# Designing a minibinder against a J domain-containing protein

The target is a J domain-containing protein from the Bacteroidota/Chlorobiota group.

Target sequence: MRYFSGISDINSLTLIYRRLAMLNHPDMGGNPEVMKRINIEYEELKSQLKGENKENSGYSINQEVFVNKSPARIIHIGEYIIIVQSTLTNRKAIFNKKSGICLSNPELKLSTKKHIRYAGR

Starting binder: NEEEEEEEIEEIEEMLSGLVNEAFKLFEEVDDLSEEEMEILAKMLDEMVMLFQMLKVAAKELNFEAAEILIIILRKAIKRFFERIKKNQ

In silico complex, binder last:
């Protein structure tokens, strides 16, 4: 697939399709053959993705989470990112949804559950 | 030629990576965003991450036609983000 590689959800497909159509529109001097290929790939991938429900990754808005050991809450759940806000400092951090690693600081990792070792109460 | 085009795209990719990272840092540091502005900016960041990932795939596959288009789209997305977040300062 030439124009939609790496897209796995219908919302992202719709968004990028609109961008590509706008950029390659004949009224903007776009190449009609490029636009035709974009439309073909769009319809093909739309068919493949139709019926998939990928809205929920197990995260919820205001859910308590941890940035390393610091408490935070989820303030936004995107298709590719999760944004949290520290309950201690109010600072925000942006995480890759799949990896759980902060996009601006790879030393920060998102955790949904603090695992307490059974050596103490 | 293909070697020159690959090098040019790699250089642009690195520059755009820096701008995207700057956008992340600015968003993380900005205070006093309303919930509405927070949601709008967050959606813009999500789009930038998607576009950058697509650009990386296109470049790795030597799909220069797609890469050049994605560079244009990503540059515009980054510009819109910086213009919007600066209005809230």
């Amino acid at each position: 697939m030439r124009y939609f590689s790496g897209i796995s959800d219908i919302n992202s497909l719709t968004l990028i399709y609109r961008r590509l159509a706008m950029l390659n529109h004949p009224d903007m001097g776009g190449n009609p053959e490029v636009m035709k290929r974009i439309n073909i790939e769009y319809e093909e991938l739309k068919s493949q993705l139709k019926g998939e429900n990928k809205e929920n990754s197990g995260y919820s808005i205001n859910q308590e989470v941890f940035v390393n050991k610091s408490p935070a809450r989820i303030i936004h759940i995107g298709e590719y990112i999760i944004i949290v806000q520290s309950t201690l400092t109010n600072r925000k951090a942006i995480f890759n949804k799949k990896s759980g690693i902060c996009l601006s600081n790879p030393e920060l990792k998102l955790s949904t559950k603090k695992h307490i070792r059974y050596a103490g109460r | 030629n293909e070697e020159e085009e690959e090098e040019e795209i790699e250089e642009i990719e690195e520059m755009l990576s820096g701008l995207v990272n700057e956008a992340f840092k600015l968003f993380e540091e900005v205070d006093d965003l309303s919930e509405e502005e927070m949601e709008i900016l967050a959606k813009m960041l999500d789009e930038m991450v998607m576009l950058f990932q697509m650009l990386k795939v296109a470049a790795k596959e030597l799909n220069f036609e797609a890469a050049e288009i994605l560079i244009i789209i990503l540059r515009k997305a980054i510009k819109r983000f910086f213009e919007r977040i600066k209005k809230n300062q």

Every structure and change in binding here reflects a computed prediction of each variant's interface, not a measurement.

## The target's strands, helices and N-terminal loop

Q: Round 1 puts E28W/A42S/V49M/Q53L into helices 1 and 2 of the starting binder. How does it fare?

A: It comes out far behind in the prediction, so the starting design remains the current lead. Binder E28 had rested on target K92, A93 and I94, hydrogen bonding to S104 and the I94 backbone. Binder A42 had met target H76, and V49 target Y80 and I81, while Q53 was marginal. The variant cannot be placed reliably, but a bulky tryptophan probably cannot reproduce glutamate's bonds.

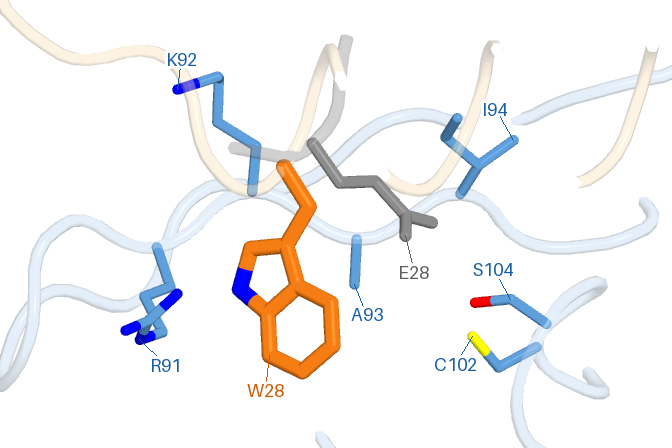
E28W near target K92, A93, I94 and S104, with the old side chain gray, the new one orange and target residues blue. Here and below, any dashes link polar atoms that lie close in one sampled model; the text counts only contacts that most of the models share.

Q: Round 2 tries F24L/A66L/I73M/K76E, mostly in helix 3. What happens?

A: The variant comes out ahead and becomes the current lead, carrying all four substitutions forward. Binder K76 only grazed target L23, whereas E76 forms a salt bridge with target R19. Binder L66 reaches target Y3, M73 trades target L20 and L23 for L15 and I16 while keeping R19, and L24 covers target I94 and L103 as phenylalanine did. Charge pairing and new nonpolar contact plausibly outweigh losses such as binder E28's bond to the target I94 backbone.

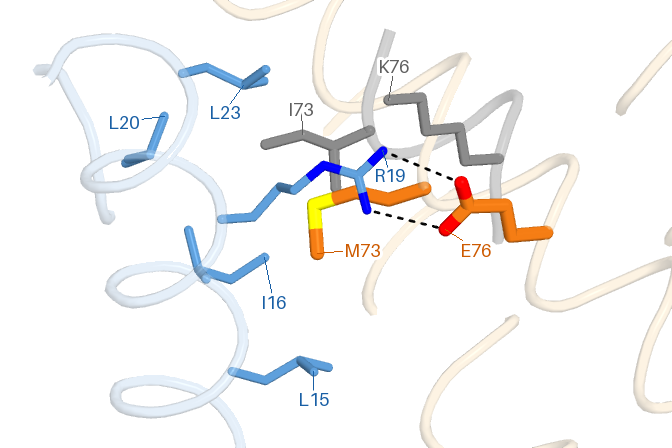
I73M and K76E beside target L15, I16, R19, L20 and L23.

Q: What does M38I/N63R/L66K do in round 3?

A: It falls behind the current lead. Binder M38 lay against target I75 and K92, but the shorter, branched isoleucine only skims I75. Binder K66 loses leucine's contact with target Y3, and R63, in a loop, finds no lasting partner. Reduced nonpolar contact at two separate sites is a likely cause.

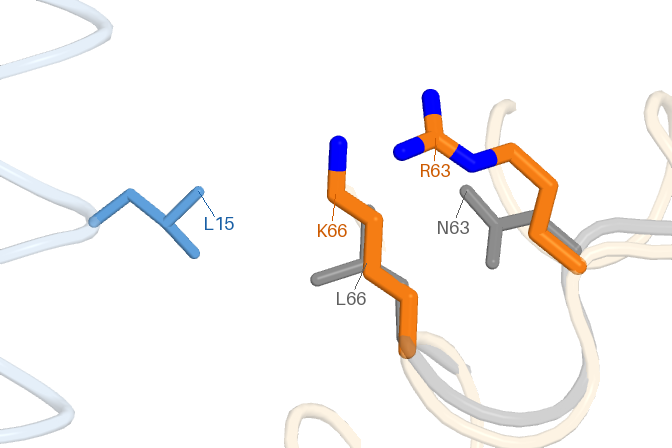
L66K and N63R with target L15, the old binder overlaid on the new pose.

Q: Round 4 makes one substitution per helix, M15E/M54H/E65M. Where does it land?

A: It lands ahead in the prediction, and all three substitutions join the current lead. Binder H54 keeps methionine's contacts with target I7 and I16, adds F4 and S5, and hydrogen bonds to the backbone of Y3 and S5. A ring with polar nitrogens seems well suited to this loop. Binder M65 settles against target Y3, L20 and N24, where glutamate had little contact, and position 15 stays out of the interface. No single substitution can take the credit.

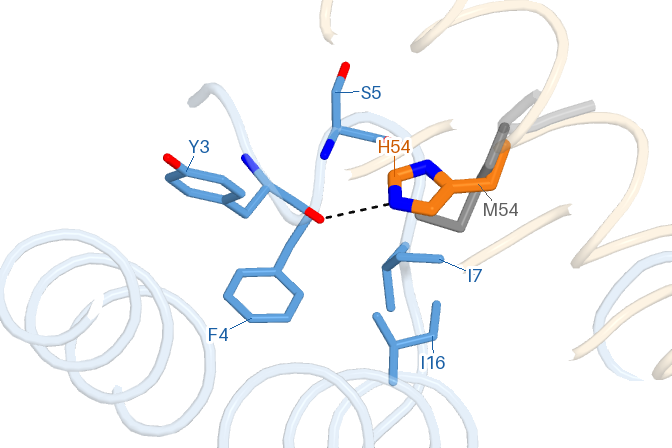
M54H among target Y3, F4, S5, I7 and I16.

## The target's G78 to I81 turn and the surface around I16

Q: In round 5, helix 2 receives E39S/D46E/E61Y. What is the result?

A: The design drops far behind and is set aside. Binder S39 loses glutamate's hydrogen bond to target H76, and Y61 has no stable partner. Binder E46 still bonds to the backbone of target E79, Y80 and I81, but the pose shifts and binder E28 leaves target A93 and I94. The longer acid may satisfy the turn only by displacing the binder.

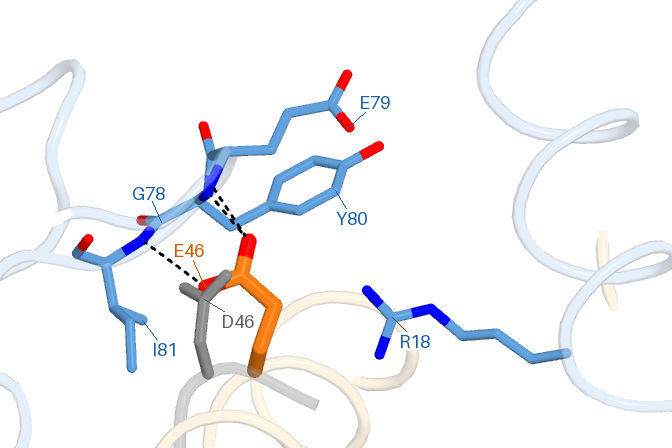
D46E at target G78, E79, Y80 and I81.

Q: Round 6 brings F27I/M50F/E76D, spread over the three helices. How do they compare with the current lead?

A: They come out far behind. Binder F27 spanned target I83, K92 and I94 and made a backbone hydrogen bond to K92, while isoleucine retains only I94. Binder F50 keeps target S12, I16 and Y80 but loses I7. Binder D76 gives up the salt bridge to target R19, presumably for lack of reach. Each substitution preserves the general chemistry, yet each costs a contact.

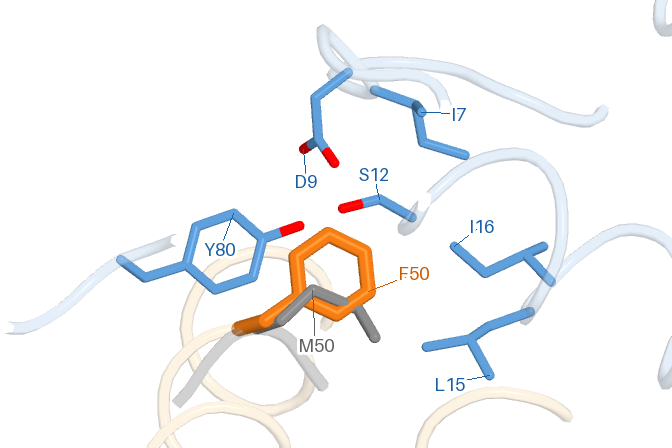
M50F amid target I7, S12, I16 and Y80.

Q: How does V49E/Q53T/N63W perform in round 7?

A: The prediction puts it far behind, with no dependable binding arrangement. Binder V49, in helix 2, sat against target I81 and L103, whereas binder Q53 and N63 only brushed the target. Placing a charge between two hydrophobic side chains is the likeliest problem, though the round does not isolate it.

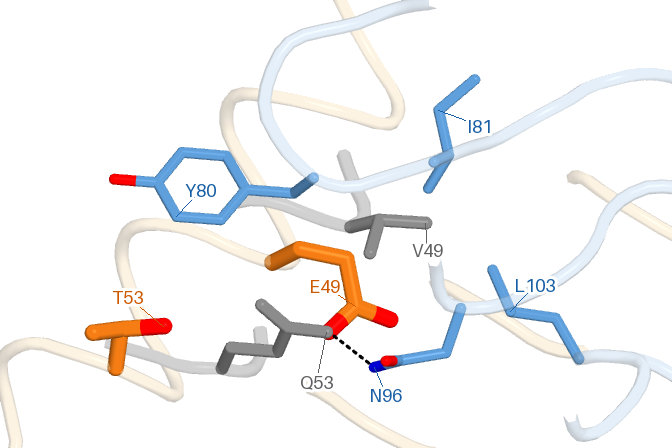
V49E and Q53T near target Y80, I81, N96 and L103.

Q: Round 8 tests G18P/E39K/A59V in helices 1 and 2. What follows?

A: The variant comes out behind and is dropped. Binder K39 loses the hydrogen bond to target H76, and binder M50 slips off target I7 and I16. Positions 18 and 59 have no lasting target contact before or after, so any effect is probably indirect, such as proline disturbing helix 1.

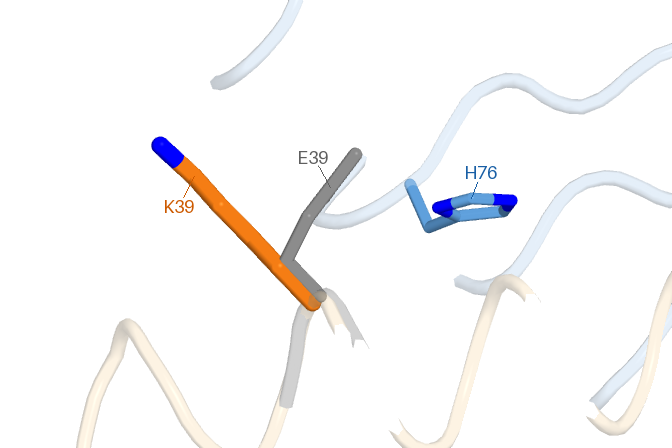
E39K with target H76.

Q: What comes of E47F/M50F/H54V/E76D, in helices 2 and 3, in round 9?

A: It finishes far behind, and its placement is too uncertain to read new contacts. In the current lead, binder E47 touches target L15, M50 and H54 share target I7 and I16, and E76 pairs with target R19. Valine's side chain cannot make histidine's bonds to the target backbone, which may compound the losses seen with F50 and D76 in round 6.

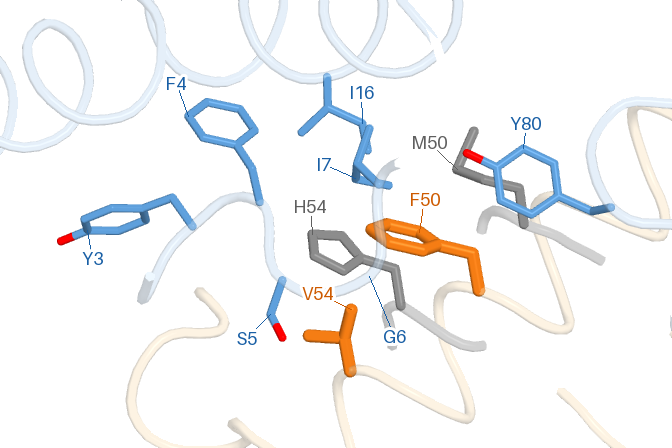
M50F and H54V near target Y3, S5, I7, I16 and Y80, the variant overlaid on the earlier design's pose.

Q: Round 10 combines E39D/D46E/E47R/I72R in the same two helices. How does it turn out?

A: It comes out far behind the current lead. Binder D39 loses target H76. Binder E46 picks up a hydrogen bond to that histidine but drops aspartate's bond to the target I81 backbone. Binder R47 still touches target L15, and R72 remains peripheral. A poorer fit at the turn and added positive charge near target R19 could both contribute.

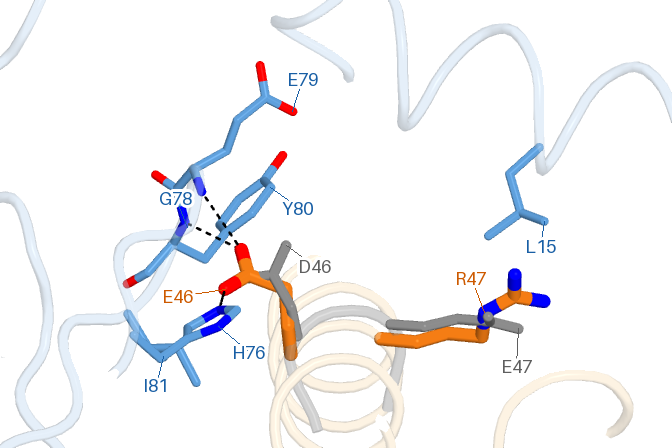
D46E and E47R with target L15, H76 and G78 to I81.

## The target's K92 strand and the wider interface

Q: Round 11 introduces N21Y/F27Y/E28D/M73Q, mainly in helix 1. What is the outcome?

A: This set ends far behind in the prediction. Binder Y27 preserves phenylalanine's contacts, and Y21 now leans on target S104. The shorter binder D28 gains a salt bridge to target R91 and a bond to the K92 backbone, but abandons A93, I94 and S104. Polar binder Q73 largely withdraws from target L15, I16 and R19. The new interactions apparently do not repay those losses.

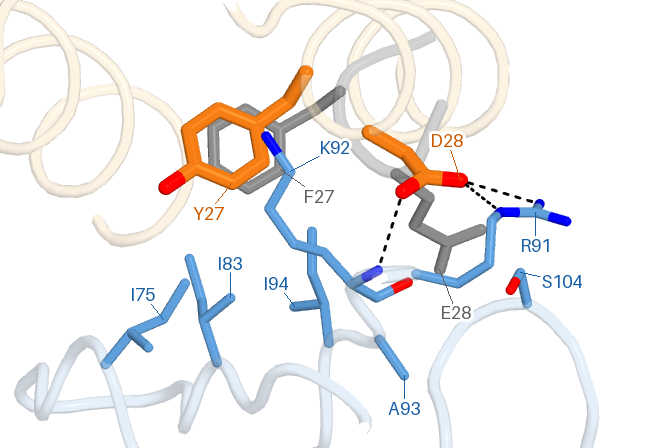
F27Y and E28D beside target I83, R91, K92, I94 and S104.

Q: Where does round 12, L24E/E28P/M50E/L66F, leave the design?

A: It leaves it far behind, without a trustworthy model of the complex. Binder L24 had covered target I94 and L103, and M50 target I7, S12, I16 and Y80, so both glutamates would face largely nonpolar surfaces. Proline removes binder E28's bond to target S104 and may distort helix 1. How binder F66 suits target Y3 and L20 cannot be judged.

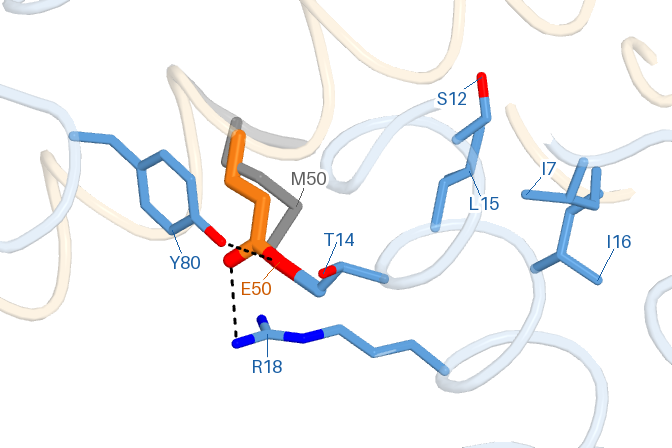
M50E among target I7, S12, L15, I16 and Y80.

Q: Round 13 applies E39M/A42E/L66M/I72L to helices 2 and 3. How does it rank?

A: It ranks behind the current lead. The hydrogen bond to target H76 passes from binder position 39 to E42, which also reaches target I83. Binder M66 and L72 behave like their predecessors. Elsewhere, binder E28 loses target A93 and I94, and M38 loses target I75, perhaps because a larger residue at 42 nudges the binder off the strands.

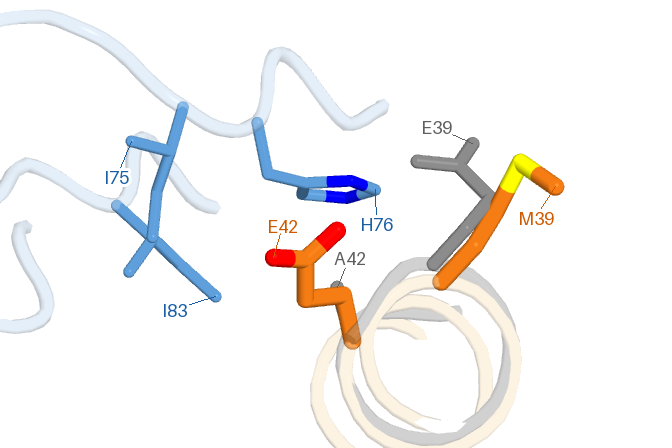
A42E and E39M near target I75, H76 and I83.

Q: Round 14 replaces three methionines through M50Y/M65L/M73V. What does the prediction say?

A: It places the variant far behind and settles on no reliable pose. Binder M50 and M73 had both met target I16, while M65 lay on target Y3, L20 and N24. Flexible, unbranched methionine may follow this helical surface better than a ring or a branched chain, but the three effects cannot be separated.

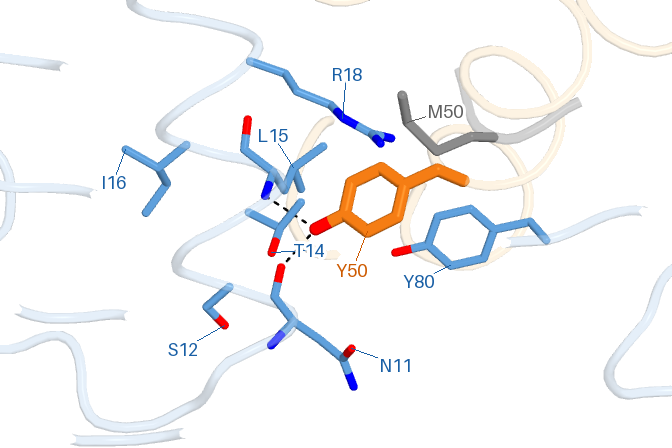
M50Y beside target S12, L15, I16 and Y80.

Q: How does D46E/Q53D/N63Y, in helix 2 and the following loop, fare in round 15?

A: It trails the current lead by a wide margin. Binder E46 bonds to the backbone of target E79 and Y80 but no longer I81, while binder D53 and Y63 offer little or no contact. Binder L24 loses target I94, and, as in both earlier D46E variants, binder E28 leaves target A93 and I94. The repetition suggests that aspartate's length matters.

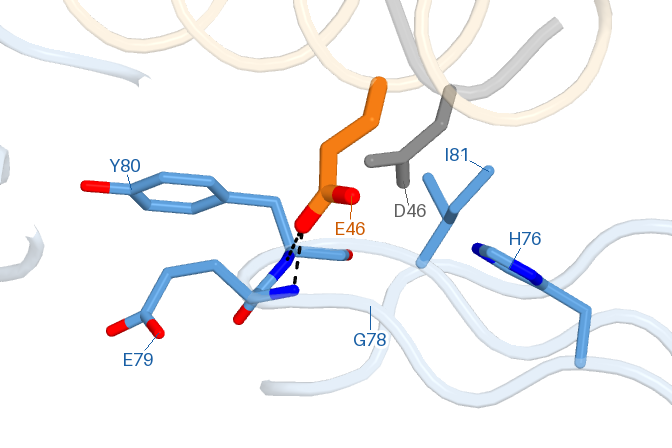
D46E with target H76, G78, E79, Y80 and I81.

Q: Round 16 makes V30K/E61K/L66Q/I72T. What is the effect?

A: The design comes out behind. Binder K30, in a loop, keeps the backbone bond to target K92, and T72 stays marginal. Binder K61 and Q66 both hydrogen bond to target S5, but Q66 surrenders leucine's contacts with target Y3 and L20. Binder D46 also sits less closely against the turn. Exposed hydrogen bonds may be poor compensation for lost packing.

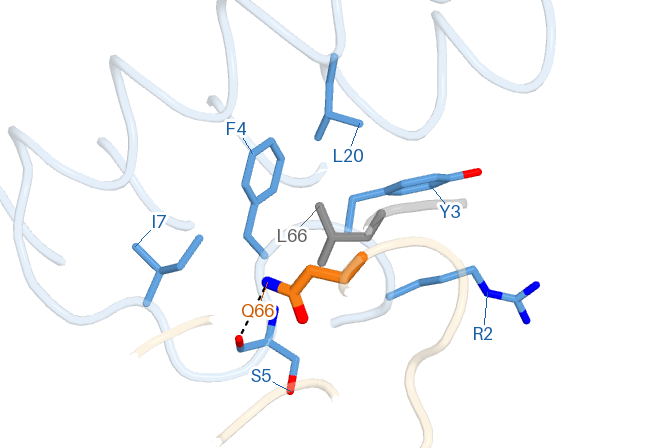
L66Q near target Y3, S5 and L20.

Q: Round 17 tries L24P/E29K/E39D/V49A in helices 1 and 2. How does it come out?

A: It comes out far behind, and the current lead stands. Binder P24 still meets target I94 and L103, but binder F27 loses its backbone bond to target K92, possibly because proline strains the helix. Binder D39 no longer bonds to target H76, and the small A49 loses close contact with target I81 and L103. Position 29 remains outside the interface.

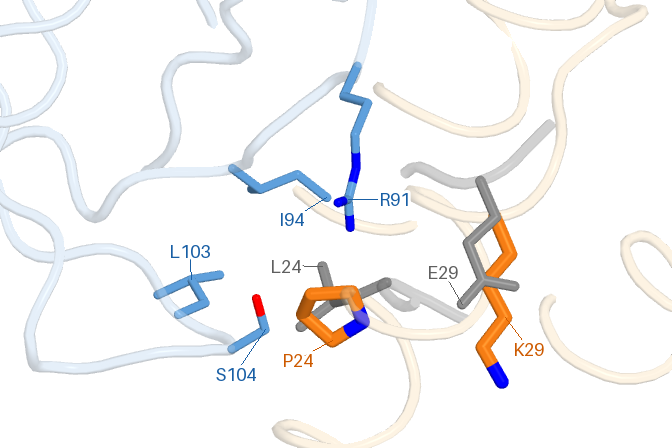
L24P and E29K with target R91, I94, L103 and S104.

## The whole interface

The best design combines rounds 2 and 4, M15E/F24L/M54H/E65M/A66L/I73M/K76E. It comes out far ahead of the start, with a confidently predicted interface.

Final binder: NEEEEEEEIEEIEEELSGLVNEALKLFEEVDDLSEEEMEILAKMLDEMVMLFQHLKVAAKELNFMLAEILIIMLREAIKRFFERIKKNQ

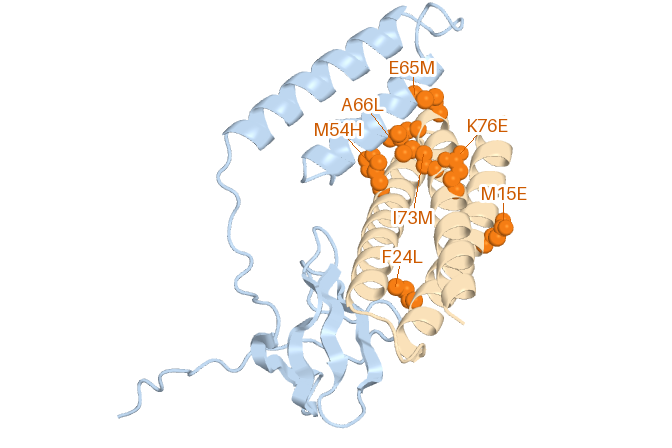
The final complex, with the target pale blue, the binder pale orange and side chains that differ from the start as orange spheres.

Because substitutions always come in groups, each positional preference is an inference. Against the target's strands, the predictions favor hydrophobic binder residues L24, F27, M38 and V49, covering target I75, I81, I83, I94 and nearby L103. They also favor glutamates at binder 28 and 39, long enough to reach target S104 and H76, a small residue at 42, and aspartate at 46 to bond with the backbone of target E79 to I81.

Against the target's helices and N-terminal loop, they favor methionine at binder 50, 65 and 73, with nonpolar L66 and I69 alongside. Histidine at binder 54 combines packing with bonds to the target backbone, and glutamate at 76 pairs with target R19.

The predictions disfavor charges at binder 24, 49, 50 and 66, aromatic rings at 50, and prolines in helix 1. Even exchanges between aspartate and glutamate at 28, 39, 46 and 76 appear only in designs that fall far behind, so this target seems to want acids of a particular length at each site.